# A helical minibinder against a DRTGG domain

The target is a DRTGG domain-containing protein from Spirochaetaceae, and the sequence here may be just one domain of it. Its site is largely helical, a hydrophobic patch bordered by polar and charged side chains.

Target sequence: MSKKTKRLLDLCNSLGLVTFGGSDEQMNAEIFHVMACDLMSDVLTVDHDGFLLITSLASDQVARTADIVGAAGIVLVNGKKPQPALQTLAGQLGIPLLGTDLPCYEFCLALGRVYSEPLQAET

Starting binder sequence: SLSIYAEEIIRILDSKVADPEKREVLATIMGMLQHLLENQPVSESQMRAAARNILRYAGIPPEDQPELRELFMRLHRELQGN

Structure prediction before any mutation:
Amino acid sequence: MSKKTKRLLDLCNSLGLVTFGGSDEQMNAEIFHVMACDLMSDVLTVDHDGFLLITSLASDQVARTADIVGAAGIVLVNGKKPQPALQTLAGQLGIPLLGTDLPCYEFCLALGRVYSEPLQAET
Amino acid sequence: SLSIYAEEIIRILDSKVADPEKREVLATIMGMLQHLLENQPVSESQMRAAARNILRYAGIPPEDQPELRELFMRLHRELQGN
């Protein structure tokens, strides 16, 4: 992964993410790690603060698991729209909820390029 | 059905967590963790991470409840091949 952290807002802008929820303060969260996973029991075993959860699941269990493990945000891939219960719960828990039309693999590659581009280093 | 160790963890968490909605979430998460342990290999490191996340969510300082950490590891040993 990149030697630099990125703020969630910077990732959103660089990758053209759709925003389903998240305050300006929440979007300033620093992202130290990412996890792409559709099995929430595996997410439960993550030992990182400030990570971005990347998933194709659109149900409120995603927000419950993200809250428990201290994820800084959720990105839904494959053009998934959050179920209303997910959007409501993420808002209540203060967890940014974002989306992309990209499939998971392509999104993860695009995300990796943002972190690994020293020639495009932020000024 | 839950393992006796998972039931004991839930009982202790219920005694320390006042919010009934949080208690319900914790019970659901313990069932999810047990299902994972029954069906997939889970390392001791992963189990310690899961325990840490659950206790942090419950508002329990890591140093405050060593018996809870031991119960998580007993649950792990029971379901992961002793």

The 82-residue binder lays its helices 2 and 3 across the site, covering target Met40, Leu44 and Ile68 and reaching target Asp47 and Asp49. Every structure and binding outcome here comes from computation, with no experimental measurement. Each variant is made from the current lead and compared with it.

## The rim and beyond

L36I changes a binder helix 2 leucine that rests against target Ser41. The variant is predicted to bind worse and cannot be placed reliably on the target. Isoleucine branches close to the backbone, which may fit this spot in the helix poorly.

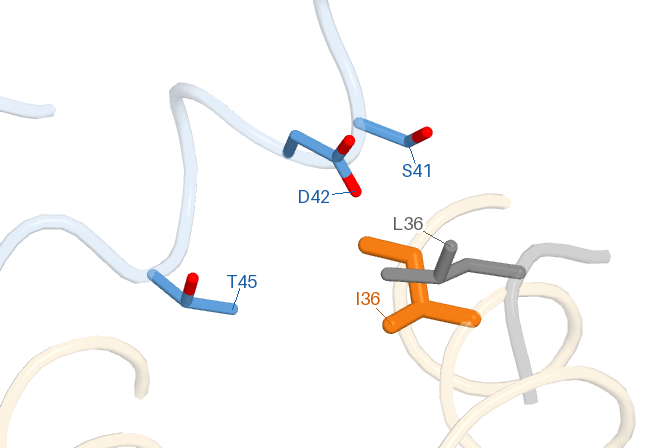
L36I near target Ser41, Asp42 and Thr45, with the old side chain gray, the new one orange and target residues blue. Each close-up shows one of several predicted models, with close polar atoms joined by dashes; only those that persist from model to model count as bonds in the text.

L33H/R52F replaces binder Leu33, which grazes target Leu44, and binder Arg52, which forms a salt bridge with target Asp47. The pair is predicted to impair binding. Neither new ring keeps a consistent contact with the target. Losing the charge may contribute, but so may putting a polar histidine in place of leucine.

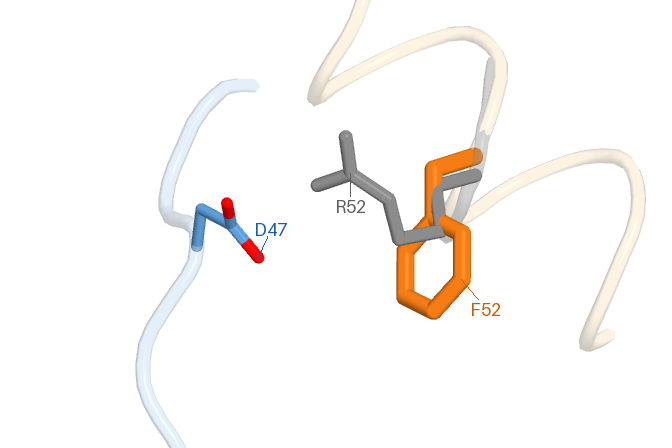
R52F beside target Asp47.

D14N sits in binder helix 1, where the aspartate has no lasting contact with the target. It is predicted to improve binding and becomes the current lead. The asparagine makes no such contact either, so the interface does not explain the gain.

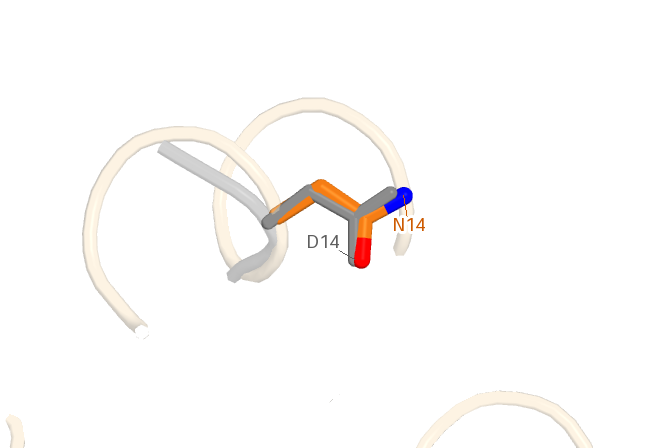
D14N, with no target residue near enough to draw.

## Around target Leu44 and Ile68

I29D/Y57F alters binder Ile29, lying against target Leu44 and Ile68, and binder Tyr57, also against Ile68. This variant is predicted to bind far worse, and its placement becomes uncertain. Burying a carboxylate among hydrocarbon side chains is the likelier problem, although the loss of the tyrosine hydroxyl is not tested separately.

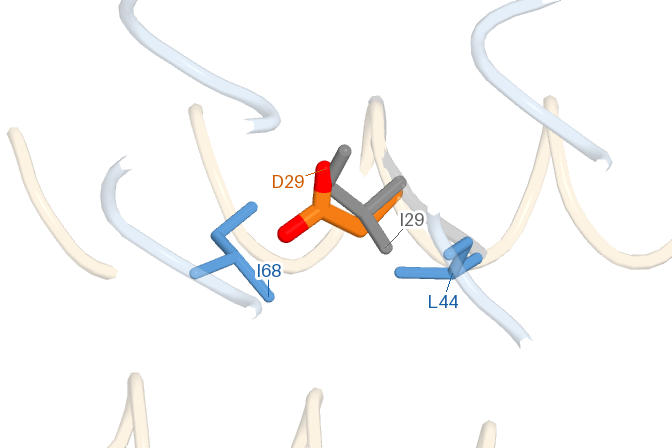
I29D near target Leu44 and Ile68, with the variant superposed on the earlier design's pose.

In binder helix 3, A50P/R52E replaces Ala50, which touches target Thr45, and Arg52, which in the current lead pairs with target Asp49. Together they are predicted to destabilize the complex severely. No dependable binding arrangement emerges. Proline interrupts a helix's hydrogen bonding and glutamate would face an acidic surface, so either could be responsible.

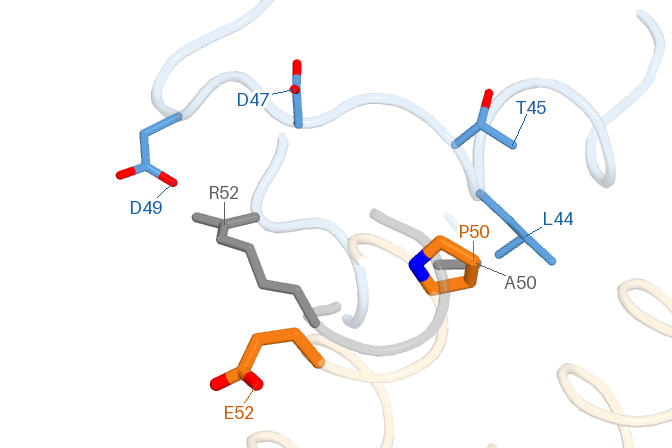
A50P/R52E with target Leu44, Thr45, Asp47 and Asp49.

Y57W changes only the binder tyrosine that leans on target Ile68. The variant is predicted to bind better and is carried forward. Tryptophan keeps the Ile68 contact while also covering target Asp67 and hydrogen-bonding to it. An indole offers both a broad nonpolar face and an NH donor, which probably suits this boundary between hydrophobic and acidic surface.

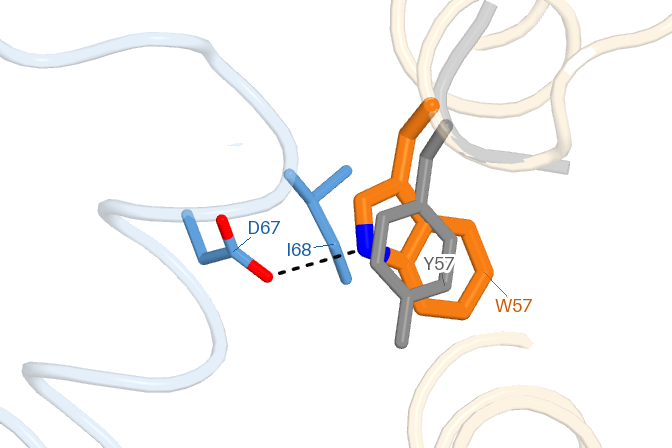
Y57W against target Asp67 and Ile68.

N53R replaces the binder helix 3 asparagine that hydrogen-bonds to the backbone of target Leu44 and Val46 and touches target Val69. It is predicted to impair binding greatly. Arginine reaches the backbone of target Val46, His48 and Val69 and pairs with target Asp49, but the Leu44 bond disappears, and binder Arg52 and Arg56 lose their bridges to Asp49. The new contacts apparently cannot replace the fit of a short amide.

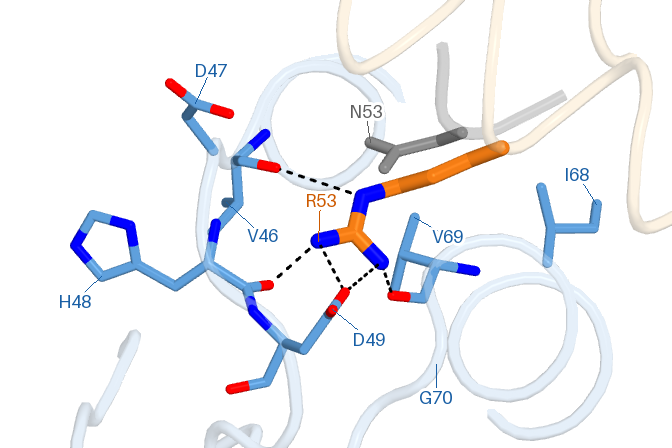
N53R among target Val46, His48, Asp49 and Val69.

## Helix 2, from target Met40 to Arg64

I29Q/M32H exchanges binder Ile29, on target Leu44 and Ile68, and binder Met32, on target Met40. The result is predicted to bind worse. The binder shifts, leaving Gln29 only brushing the target, while His32 lies against target Arg64, Asp67, Ile68 and Leu93 and hydrogen-bonds to Asp67. Two polar groups probably hold the hydrophobic patch less well than the residues they replace.

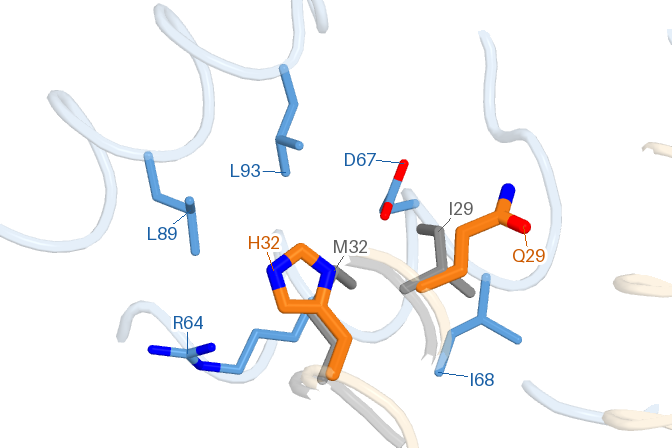
I29Q/M32H near target Arg64, Asp67, Ile68 and Leu93, with the old binder superposed on the new pose.

M32L again replaces the binder methionine touching target Met40, this time alone. The substitution is predicted to destabilize the complex. Leucine meets target Gln61 instead, and binder Arg52 loses its bridge to target Asp49. Since leucine is also hydrophobic, methionine's length and flexibility seem to matter.

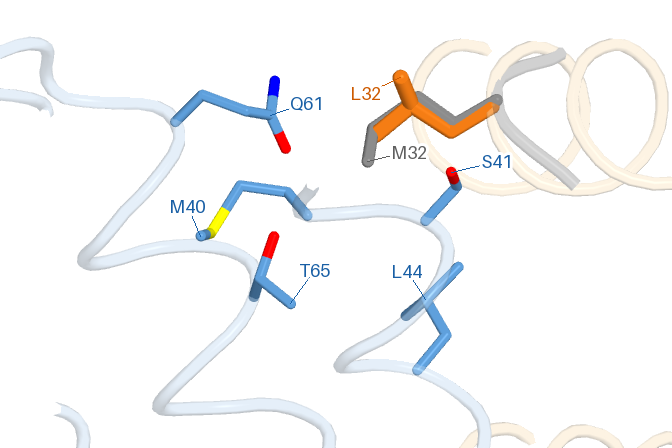
M32L with target Met40, Leu44 and Gln61.

V25T/L36A changes two residues along binder helix 2, Val25 against target Arg64 and Leu36 against target Ser41. The combination is predicted to improve binding, making it the current lead. Thr25 hydrogen-bonds to Arg64 and touches target Ile68, binder Glu21 and Glu24 gain salt bridges to Arg64, and Ala36 scarcely reaches Ser41. Some helix 3 contacts are lost. A hydroxyl on a valine-sized side chain plausibly suits the arginine, but the helix-friendly alanine may share the credit.

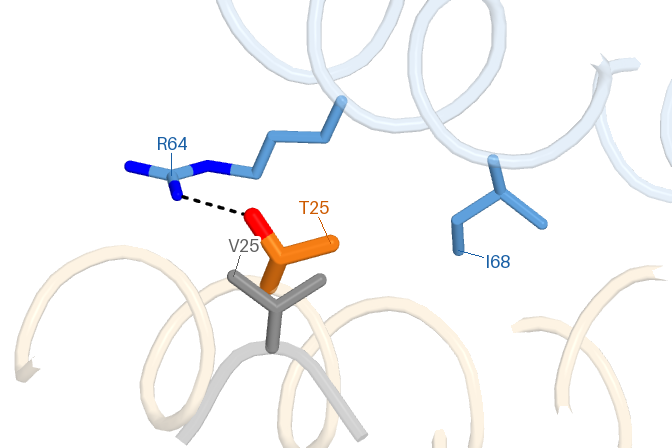
V25T beside target Arg64 and Ile68.

T28Y/I54Y puts tyrosines at binder Thr28, which contacts target Arg64, and binder Ile54, which contacts target Ile68. This design is predicted to bind much worse. Tyr28 hydrogen-bonds to target Gln61, Tyr54 hardly reaches Ile68, and binder Glu21 and Glu24 both lose their bridges to Arg64. One or both tyrosines may disturb how the helices sit.

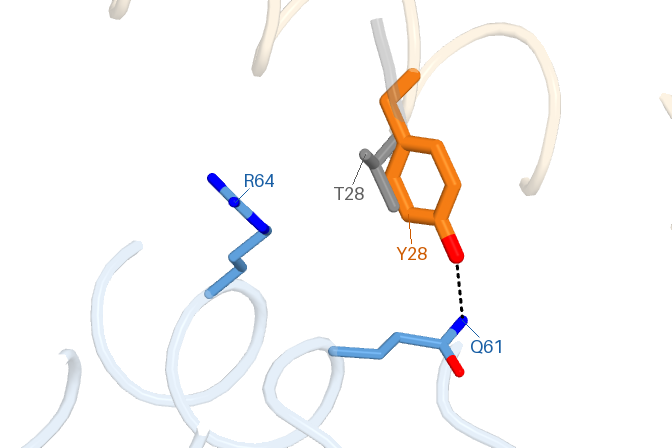
T28Y near target Gln61 and Arg64.

## The hydrophobic center

I29V shortens the binder side chain now nestled among target Leu44, Thr65 and Ile68. Predicted binding is essentially unchanged, and the current lead keeps isoleucine. Valine still reaches Leu44 and Ile68, though not Thr65, and binder Met32 slips off Leu44. A slightly smaller branched hydrocarbon seems adequate here.

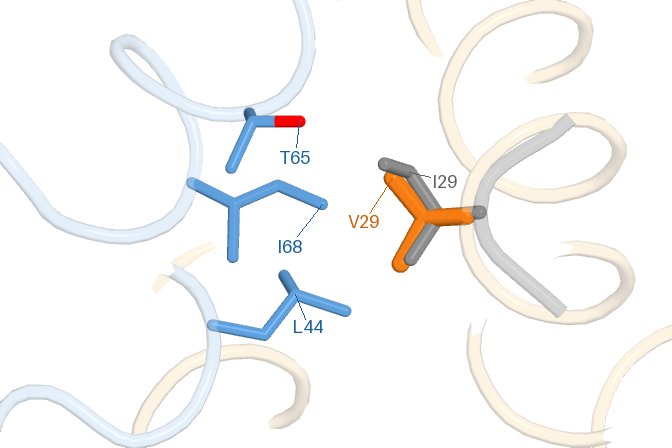
I29V among target Leu44, Thr65 and Ile68.

R52H/I54F replaces binder Arg52, now paired with target Asp47, and binder Ile54, on target Ile68. The variant is predicted to bind about as well as the current lead and is not adopted. His52 makes no persistent contact, while Phe54 covers both target Leu44 and Ile68. Either the salt bridge is dispensable or added packing offsets its loss. An aromatic ring at 54 is evidently tolerable in this combination.

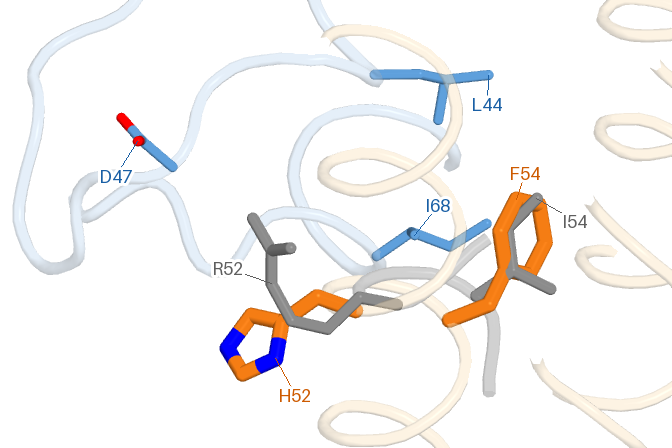
R52H/I54F with target Leu44, Asp47 and Ile68.

I29W/M32F targets binder Ile29, on target Leu44, Thr65 and Ile68, and binder Met32, now spanning target Met40, Ser41, Leu44 and Gln61. These substitutions are predicted to destabilize the complex greatly. The model no longer settles on a trustworthy arrangement. Two rigid rings a helical turn apart probably overfill the space.

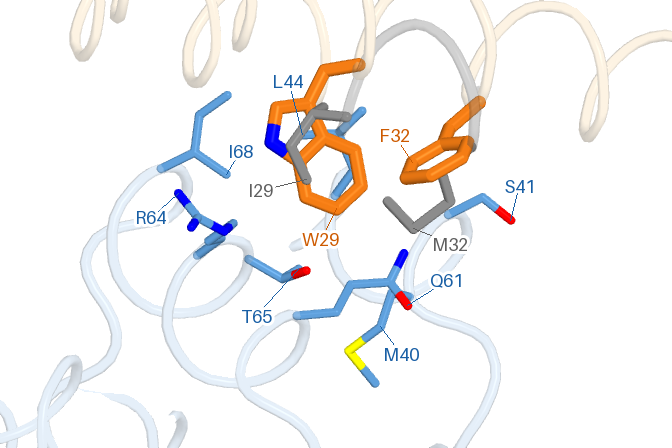
I29W/M32F with target Met40, Leu44, Gln61, Thr65 and Ile68.

E21A/M32N replaces that same methionine along with binder Glu21, which pairs with target Arg64 and touches target Leu89. The pair is predicted to impair binding. Ala21 only skims Arg64, and Asn32 has just marginal contact with target Ser41 and Gln61. The lost salt bridge and the lost hydrophobic cover are both plausible causes.

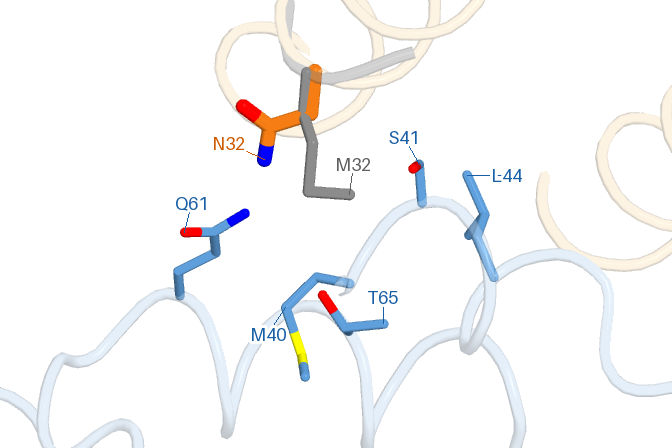
M32N near target Met40, Ser41, Leu44 and Gln61.

## Polar contacts on either side of the patch

T25W replaces the binder threonine that hydrogen-bonds to target Arg64 and touches target Ile68. With it, the design is predicted to bind worse. Tryptophan lies against Arg64 without the hydrogen bond or the Ile68 contact, and binder Glu24 and Thr28 lose their hold on the arginine. The large ring probably crowds out its neighbors.

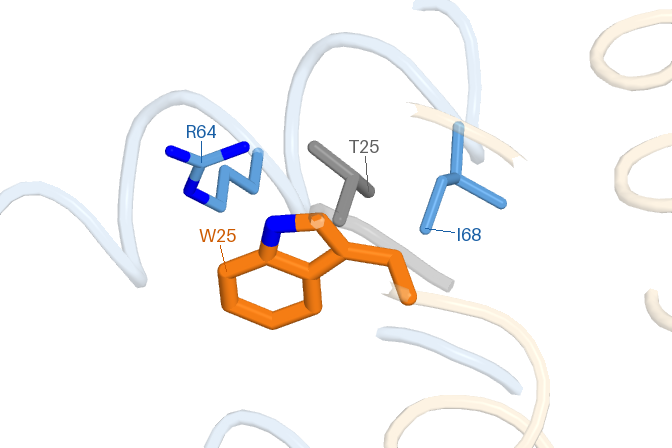
T25W with target Arg64 and Ile68.

N53Q adds a methylene to the binder asparagine bonded to the backbone of target Leu44 and Val46. It is predicted to impair binding sharply. Glutamine keeps the Val46 bond but misses Leu44, as arginine did, and binder Glu21 and Glu24 lose their bridges to target Arg64. Backbone groups have little freedom to move, so the amide's exact reach seems critical.

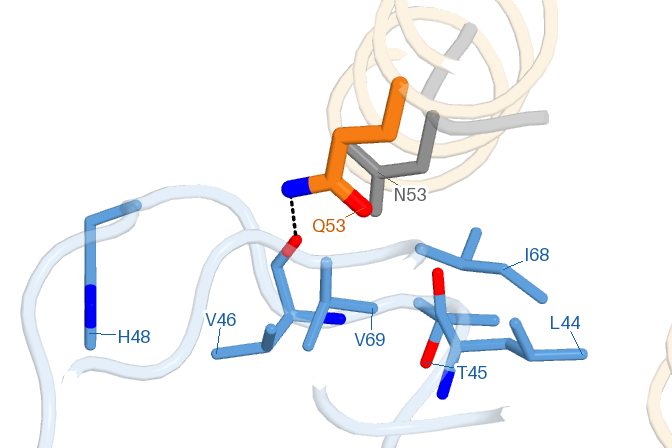
N53Q beside target Leu44, Val46 and Val69.

E24K/R52K replaces binder Glu24, paired with target Arg64, and binder Arg52, paired with target Asp47. The variant is predicted to stabilize the complex and becomes the current lead. Lys52 preserves the Asp47 bridge, Lys24 makes only glancing contact with Arg64, and binder Gln40 now touches target Leu39. These contacts do not readily explain the gain, and neither lysine can be credited alone.

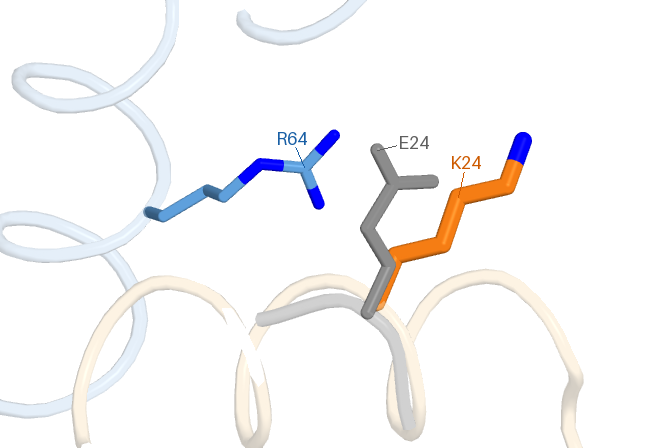
E24K beside target Arg64.

## The assembled interface

The best design overall carries D14N/E24K/V25T/L36A/R52K/Y57W. It is predicted to bind far better than the starting binder, and its interface is modelled with confidence.

Final binder sequence: SLSIYAEEIIRILNSKVADPEKRKTLATIMGMLQHALENQPVSESQMRAAAKNILRWAGIPPEDQPELRELFMRLHRELQGN

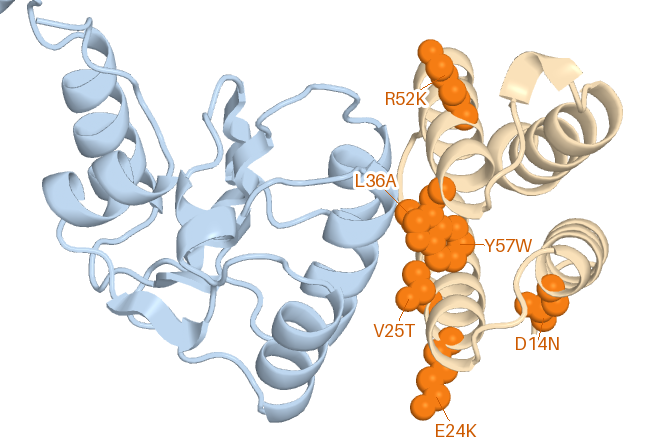
The final complex, with the target pale blue, the binder pale orange and the side chains that differ from the start as orange spheres.

The predictions favor a binder that covers target Met40, Leu44 and Ile68 with well-fitted hydrophobic side chains: isoleucine or valine at binder position 29, methionine at 32, and isoleucine or possibly phenylalanine at 54. They favor tryptophan at 57, spanning target Ile68 and Asp67, and especially asparagine at 53, bonded to the backbone of target Leu44 and Val46.

Around target Arg64, the preferred design has small threonines at binder positions 25 and 28 and glutamate at 21, while an acid at 24 appears unnecessary. Binder Lys52 and Arg56 complement target Asp47, although the charge at 52 looks negotiable.

The predictions argue against lengthening binder residue 53, enlarging 25 to tryptophan, or placing leucine at 32 or isoleucine at 36. With less certainty, because these were tried only in pairs, they also discourage polar or bulky aromatic residues at 29 and 32, tyrosines at 28 and 54, and proline at 50 with an acid at 52.